Side-chain chemistry of a minibinder against a Fido domain-containing protein

This site on a Fido domain-containing protein from Actinomycetes posed a mixed chemical problem: leucine-rich helices lay beside loops bearing aromatic rings, charges and backbone polar groups. An 81-residue minibinder met that surface mainly with two helices. All complexes were modelled, and the binding outcomes drawn from them were predictions, not measurements.

Target: MSTTSPPTGTCARCTPGSRDIWTWGGKYRRREINIGVAPEQIAVELRSSLDGLRYRWAHTADWTAHQLGIAVHAETVRIHPFTDGNGRSTRLLADLTLLAAQGLDETPAVYDWDVDKRLYIEALRRYDQHRDPSELATLIAGRPII

Starting binder: MKRYRIRFEGREIEIPVPPGGRIDELLAERLVRFFEEAETEEEKRLAFEVIILIIEILLVRFPGPEGPLANVRFTGPGFLP

Backbone model:
């Protein structure tokens, strides 16, 4: 019995480059709440935002791995894709993005999320306005994990 | 070869870590820990869905056969045939 799967890590019957990853969007928040984008826009906003960040990372040298993870964090916080657990989820996503974007000769790091809550919330609000992650990236330091 | 597995309600996420795959191992360990920290069935259900989304985002962000988590497998009901 075959145990092979497609090279992209999608389901065994999915082809490379498939948009099936995004078709699991039924996992998103379905209720309108006072934060985040409208529920019907979550899938589009995530796709658009993350594709833009991927393009910028791949085709410019403007960002460090640290800034990329913060940008991913800030965008997913702004979109607020889940009914609950968005804080834990977006911090995990940022940490994994930072780990994945680091060079092989760098000490592995994640973020230190123990920051002044008021400054963090204010930086997020300014990020929502100008979409520049620089202030958040300065506020949230890297932390070695080995 | 080390393999991490996360199972919930008949579905499985398998994360193989190739030799020398230090980054893949660190990612897998954190994903497993995130799931294990969930206590109730509802928390586990949410965590499982969050993990799928995070992996999908990483595969889009870092595509290709040498990208992080490139060998992840999803099996069970609800995944595409």
């Amino acid at each position: 019995m075959s145990t092979t799967s497609p090279p992209t890590g999608t389901c065994a019957r999915c082809t490379p480059g498939s948009r099936d990853i995004w078709t699991w969007g039924g996992k998103y928040r379905r209720r309108e709440i006072n934060i985040g984008v409208a529920p019907e826009q979550i899938a589009v906003e995530l796709r658009s935002s993350l594709d833009g960040l991927r393009y910028r990372w791949a085709h410019t040298a403007d960002w460090t791995a640290h800034q990329l993870g913060i940008a991913v964090h800030a965008e997913t916080v702004r979109i607020h894709p889940f009914t609950d657990g968005n804080g834990r989820s977006t911090r995990l996503l940022a940490d994994l993005t930072l780990l994945a974007a680091q060079g092989l000769d760098e000490t592995p790091a994640v973020y230190d999320w123990d920051v002044d809550k008021r400054l963090y919330i204010e930086a997020l609000r300014r990020y929502d306005q100008h979409r520049d992650p620089s202030e958040l990236a300065t506020l949230i330091a890297g932390r070695p994990i080995i | 070869m080390k393999r991490y597995r996360i199972r919930f309600e008949g579905r499985e996420i398998e994360i193989p870590v190739p030799p020398g795959g230090r980054i893949d191992e660190l990612l897998a360990e954190r994903l497993v820990r995130f799931f294990e920290e969930a206590e109730t069935e509802e928390e586990k259900r949410l965590a499982f869905e969050v993990i799928i989304l995070i992996i999908e985002i990483l595969l889009v962000r870092f595509p290709g056969p040498e990208g992080p988590l490139a060998n992840v497998r999803f099996t069970g009901p609800g995944f595409l045939p």

Each step made one binder mutation in the current lead, initially the starting design, and was judged against that lead.

1. Phe79Asp replaced a loop ring that had no lasting target contact. The prediction was essentially unchanged. Aspartate also found no partner, although the binder shifted and its Arg11 gained a hydrogen bond to the backbone of target Trp24.

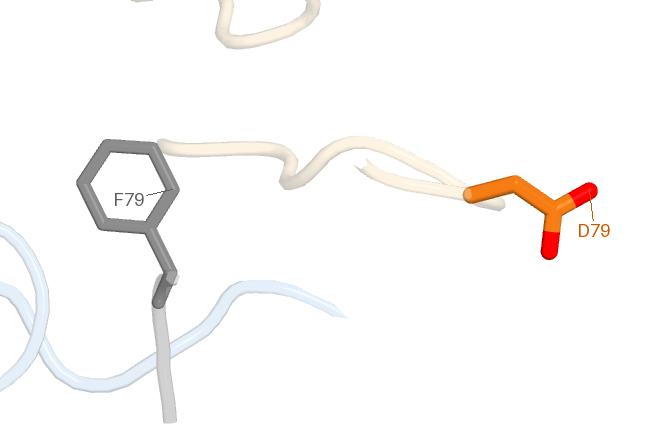
Phe79Asp, with the old binder overlaid on the new pose, the old side chain gray and the new orange; target residues, blue elsewhere, were too distant to draw. In every panel, a dashed line is a polar contact in that particular model; some don't hold up in repeat predictions, and the text doesn't count them.

2. Leu59Ala shortened a second-helix residue with no steady hold on the target. The predicted effect was strongly negative. No reliable binding arrangement emerged, and direct contacts did not explain the loss.

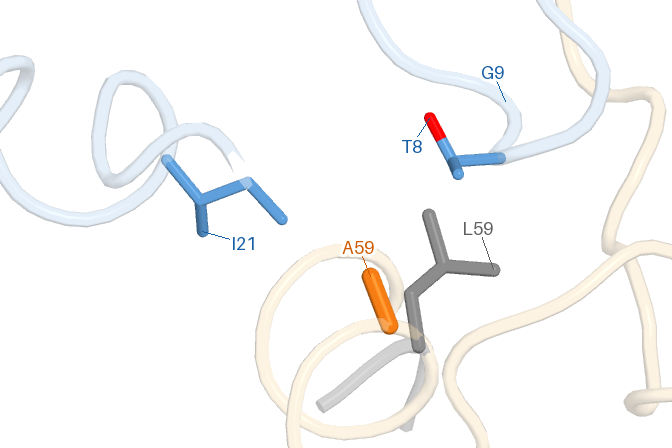
Leu59Ala overlaid on the earlier pose, with target Thr8, Gly9 and Ile21.

3. Arg30Ile changed a first-helix arginine that lay against target Leu96 and Val110, near the like charge of Arg143. The variant came out far behind in the prediction and could not be placed confidently. Arginine's long reach may have mattered more than any repulsion.

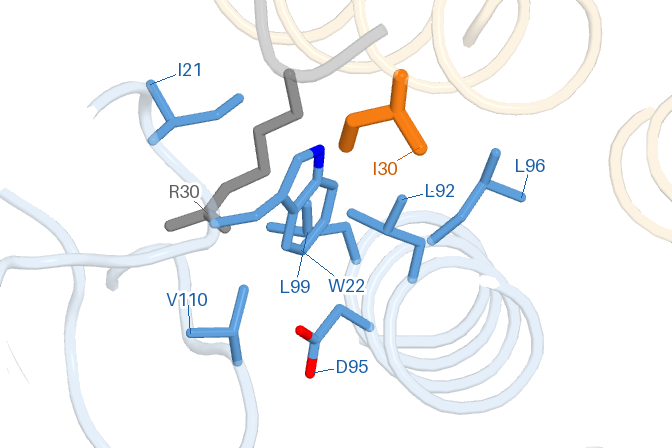
Arg30Ile, with target residues including Asp95, Leu96 and Val110.

4. Phe74Ile exchanged a strand residue that only grazed target Thr10. The calculation strongly disfavored it. The complex became uncertain, which so marginal a contact could hardly explain.

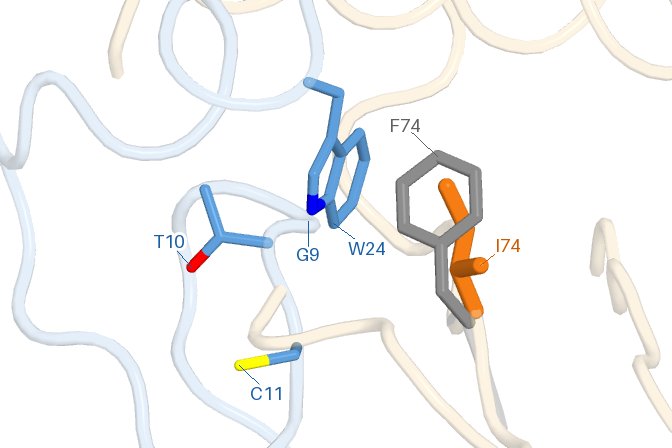
Phe74Ile overlaid on the earlier pose, with target Gly9, Thr10, Cys11 and Trp24.

5. Glu49His replaced a second-helix acid resting against target Lys27. This was expected to hurt greatly. No dependable pose remained, perhaps because a mostly neutral ring complemented the lysine less well than a flexible, negative side chain.

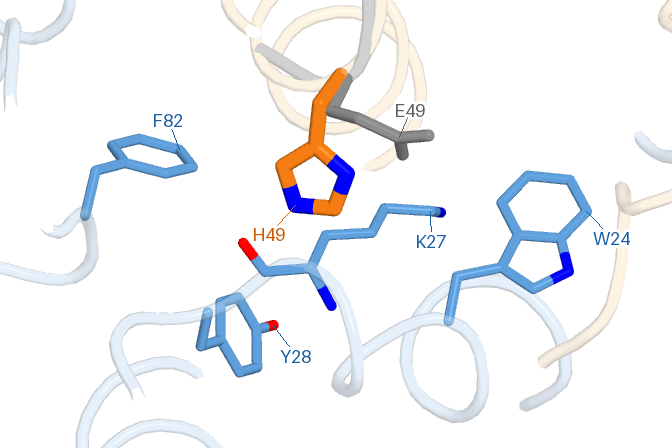
Glu49His overlaid on the earlier pose, with target Trp24, Lys27, Tyr28 and Phe82.

6. Val50Asp put an acid where a second-helix valine touched target Phe82 and Ser89. The predicted effect was large and positive, making this the current lead. Aspartate kept both contacts and hydrogen-bonded to target Ser89 and the Thr83 backbone. Satisfying those polar groups probably outweighed the nearby negative charge of target Asp84. Binder Ile23 also reached target Leu104.

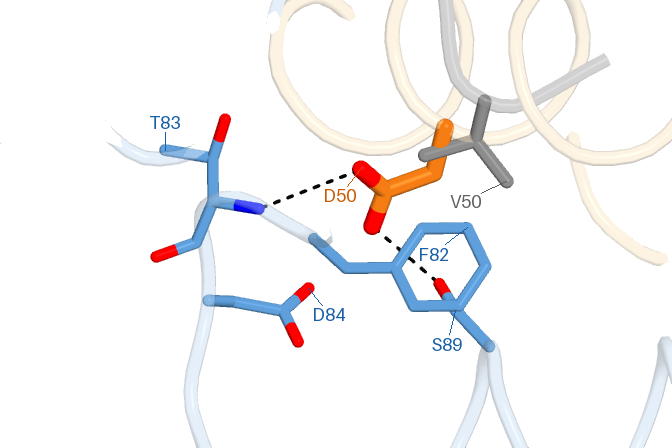
Val50Asp, with target Phe82, Thr83, Asp84 and Ser89.

7. Glu56Leu removed a second-helix glutamate that touched target Trp22 and hydrogen-bonded to the backbone of Gly25 and Gly26. It was heavily disfavored by the calculation. Leucine met target Ile21 and Trp24 instead, while the binder shifted and its first helix lost contacts with target Arg88, Leu99 and Val110. Accommodating a bulky nonpolar group at this loop may have displaced the wider interface.

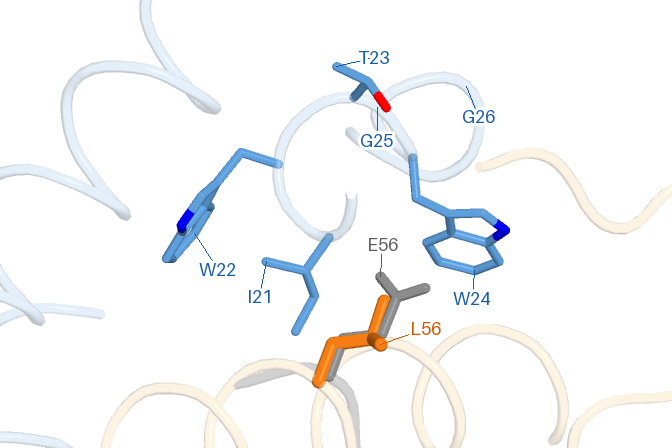
Glu56Leu beside the target loop from Ile21 to Gly26.

8. Leu59Glu placed a charge at a position still lacking a steady target partner. It came out level in the prediction. Glutamate made no lasting contact either, suggesting that it could stay exposed to water.

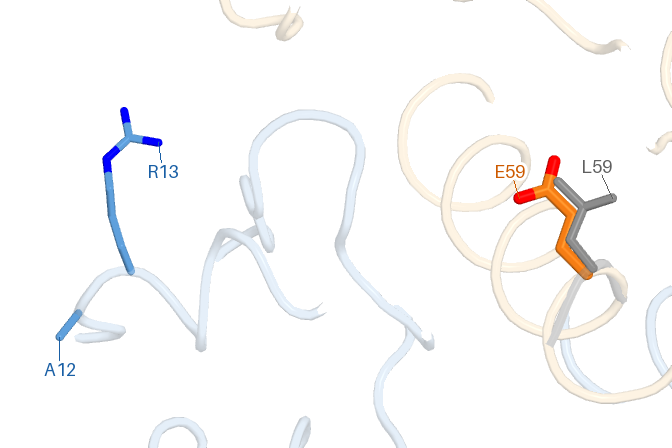
Leu59Glu, with target Ala12 and Arg13.

9. Phe74Leu replaced the strand ring, which had no persistent target contact in the current lead. The calculation showed no clear preference. Leucine reached target Trp24, while binder Ile23 lost target Leu104. Leucine's shape may have fitted better than isoleucine's, but Asp50 was now present and could have made the complex more tolerant.

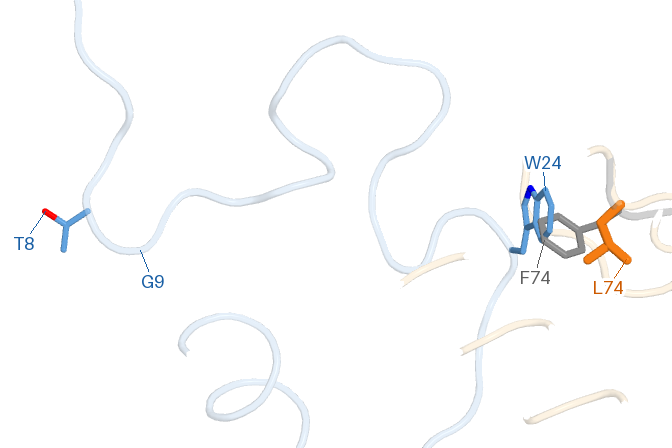
Phe74Leu, with target Thr8, Gly9 and Trp24.

10. Leu59Met exchanged the same unengaged leucine for a more flexible nonpolar chain. The predicted effect was neutral, and methionine likewise found no steady partner. Either longer side chains supported the binder in a way alanine could not, or the Asp50 lead was less sensitive here.

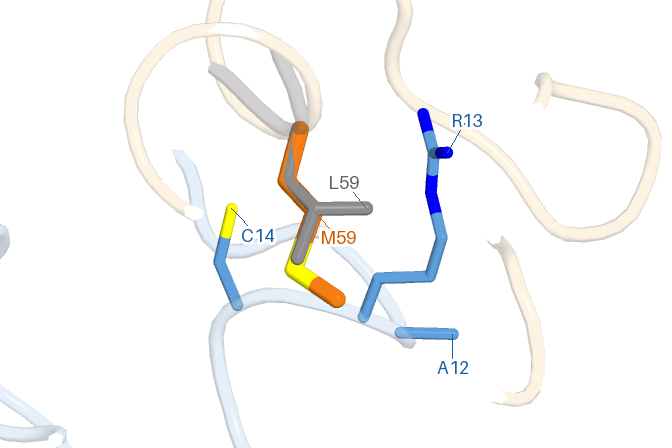
Leu59Met, with target Ala12, Arg13 and Cys14.

11. Ile23Arg altered a first-helix residue touching target Leu104. It was expected neither to help nor to hurt. Arginine lay against target Leu99 and hydrogen-bonded to the backbone of Leu99 and Gly103. Those bonds may only have repaid the lost contact and the cost of shedding water.

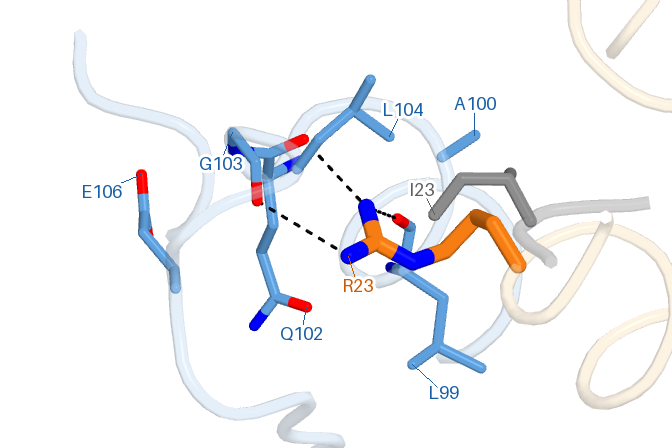
Ile23Arg, with target residues including Leu99, Gly103 and Leu104.

12. Leu53Ile moved the branch point of a second-helix side chain nestled against target Tyr28, Pro81 and Phe82. The two designs finished about even in the prediction. Isoleucine traded target Pro81 for Gly26 but kept both aromatic neighbors, which apparently sufficed.

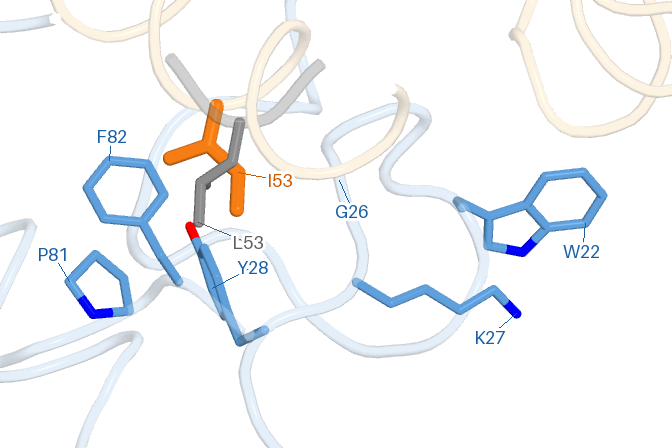
Leu53Ile, with target residues including Gly26, Tyr28, Pro81 and Phe82.

13. Arg61Leu replaced a second-helix arginine that leaned on target Trp57 and Leu68, close to positively charged Arg54. The variant came out ahead in the prediction and became the current lead, retaining Asp50. Leucine settled among target Leu50, Leu53 and Val72, while binder Leu58 gained target Thr97 and binder Phe62 gained target Trp57. Relief of repulsion and better nonpolar packing probably both contributed.

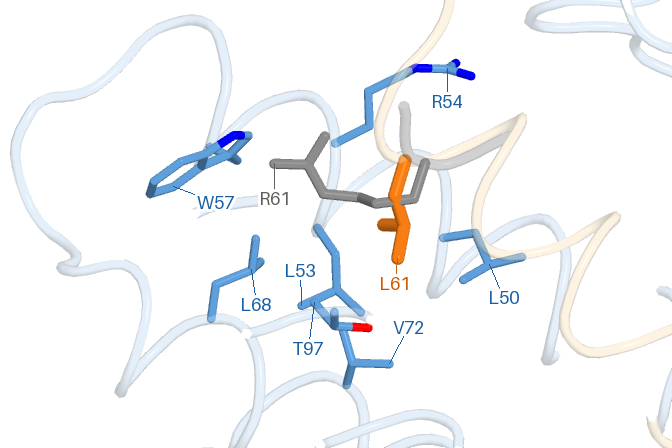
Arg61Leu, with target residues including Leu50, Leu53, Arg54 and Val72.

14. Glu56Ala trimmed the glutamate, which now touched target Trp22 and Trp24 and hydrogen-bonded to the latter's backbone. The predicted effect was negligible. Alanine contacted target Ile21 and Trp24 without that bond. The earlier leucine penalty might therefore have reflected bulk more than lost bonding, although the two mutations were made in different leads.

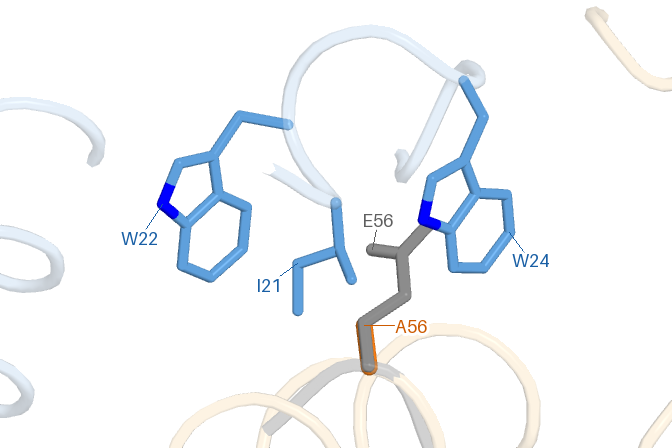
Glu56Ala, with target Ile21, Trp22 and Trp24.

15. Phe79Asn changed the loop ring, which by now rested on target Trp24. The calculation rated it about equal to the current lead. Asparagine touched target Lys27 instead, and binder Leu59 also lost target Trp24, suggesting that these tryptophan contacts were dispensable.

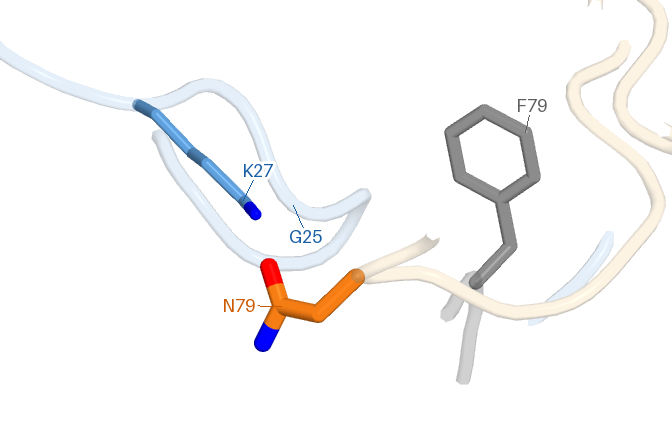
Phe79Asn, with the old binder overlaid on the new pose near target Gly25 and Lys27.

16. Glu37Trp replaced a first-helix acid that formed a salt bridge with target Arg88. Predicted binding stayed much the same. Tryptophan lay against that arginine, perhaps compensating for the bridge and for the hydrogen bonds lost by binder Phe34 and Glu56.

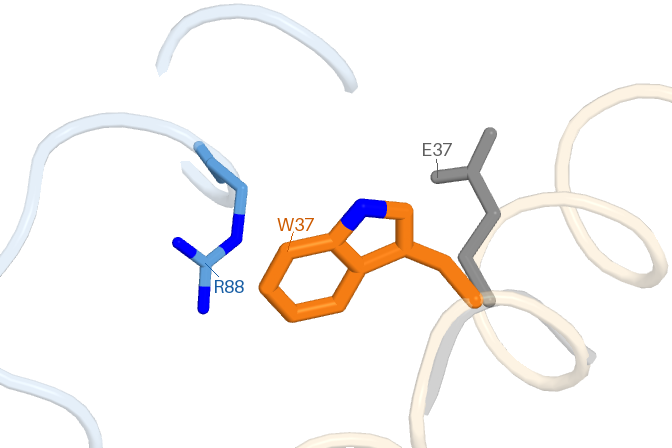
Glu37Trp, with target Arg88.

The best design overall was Val50Asp/Arg61Leu, which came out far ahead of the start in the prediction and had a confidently modelled interface.

Final binder: MKRYRIRFEGREIEIPVPPGGRIDELLAERLVRFFEEAETEEEKRLAFEDIILIIEILLVLFPGPEGPLANVRFTGPGFLP

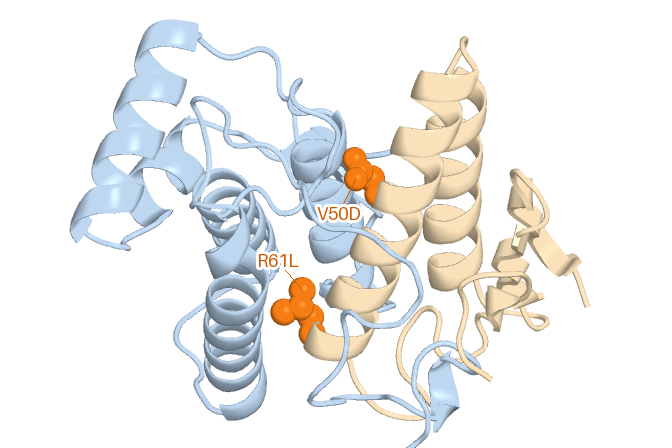
The final complex, with the target pale blue, the binder pale orange and the Val50Asp/Arg61Leu side chains as orange spheres.

What the predictions favored was a broad nonpolar face with a precisely placed polar anchor. Binder Leu26, Leu27, Leu31, Phe34, Ile54, Ile57 and Leu58 covered the target helix bearing Leu92, Leu93, Leu96 and Leu99, and binder Phe62 extended that face. At binder position 50, aspartate was preferred, ultimately hydrogen-bonding to target Thr83, Ser89 and the Asp84 backbone. Position 61 favored leucine over a positive charge beside target Arg54, while position 53 accepted either leucine or isoleucine against the target's aromatic rings.

The calculations also favored keeping the binder's long Arg30 and acidic Glu49 and avoiding leucine at 56, along with alanine at 59 and isoleucine at 74, though those last two were tried only in the starting design. Binder positions 23, 37 and 79 tolerated quite different chemistry, and new contacts there brought no predicted advantage.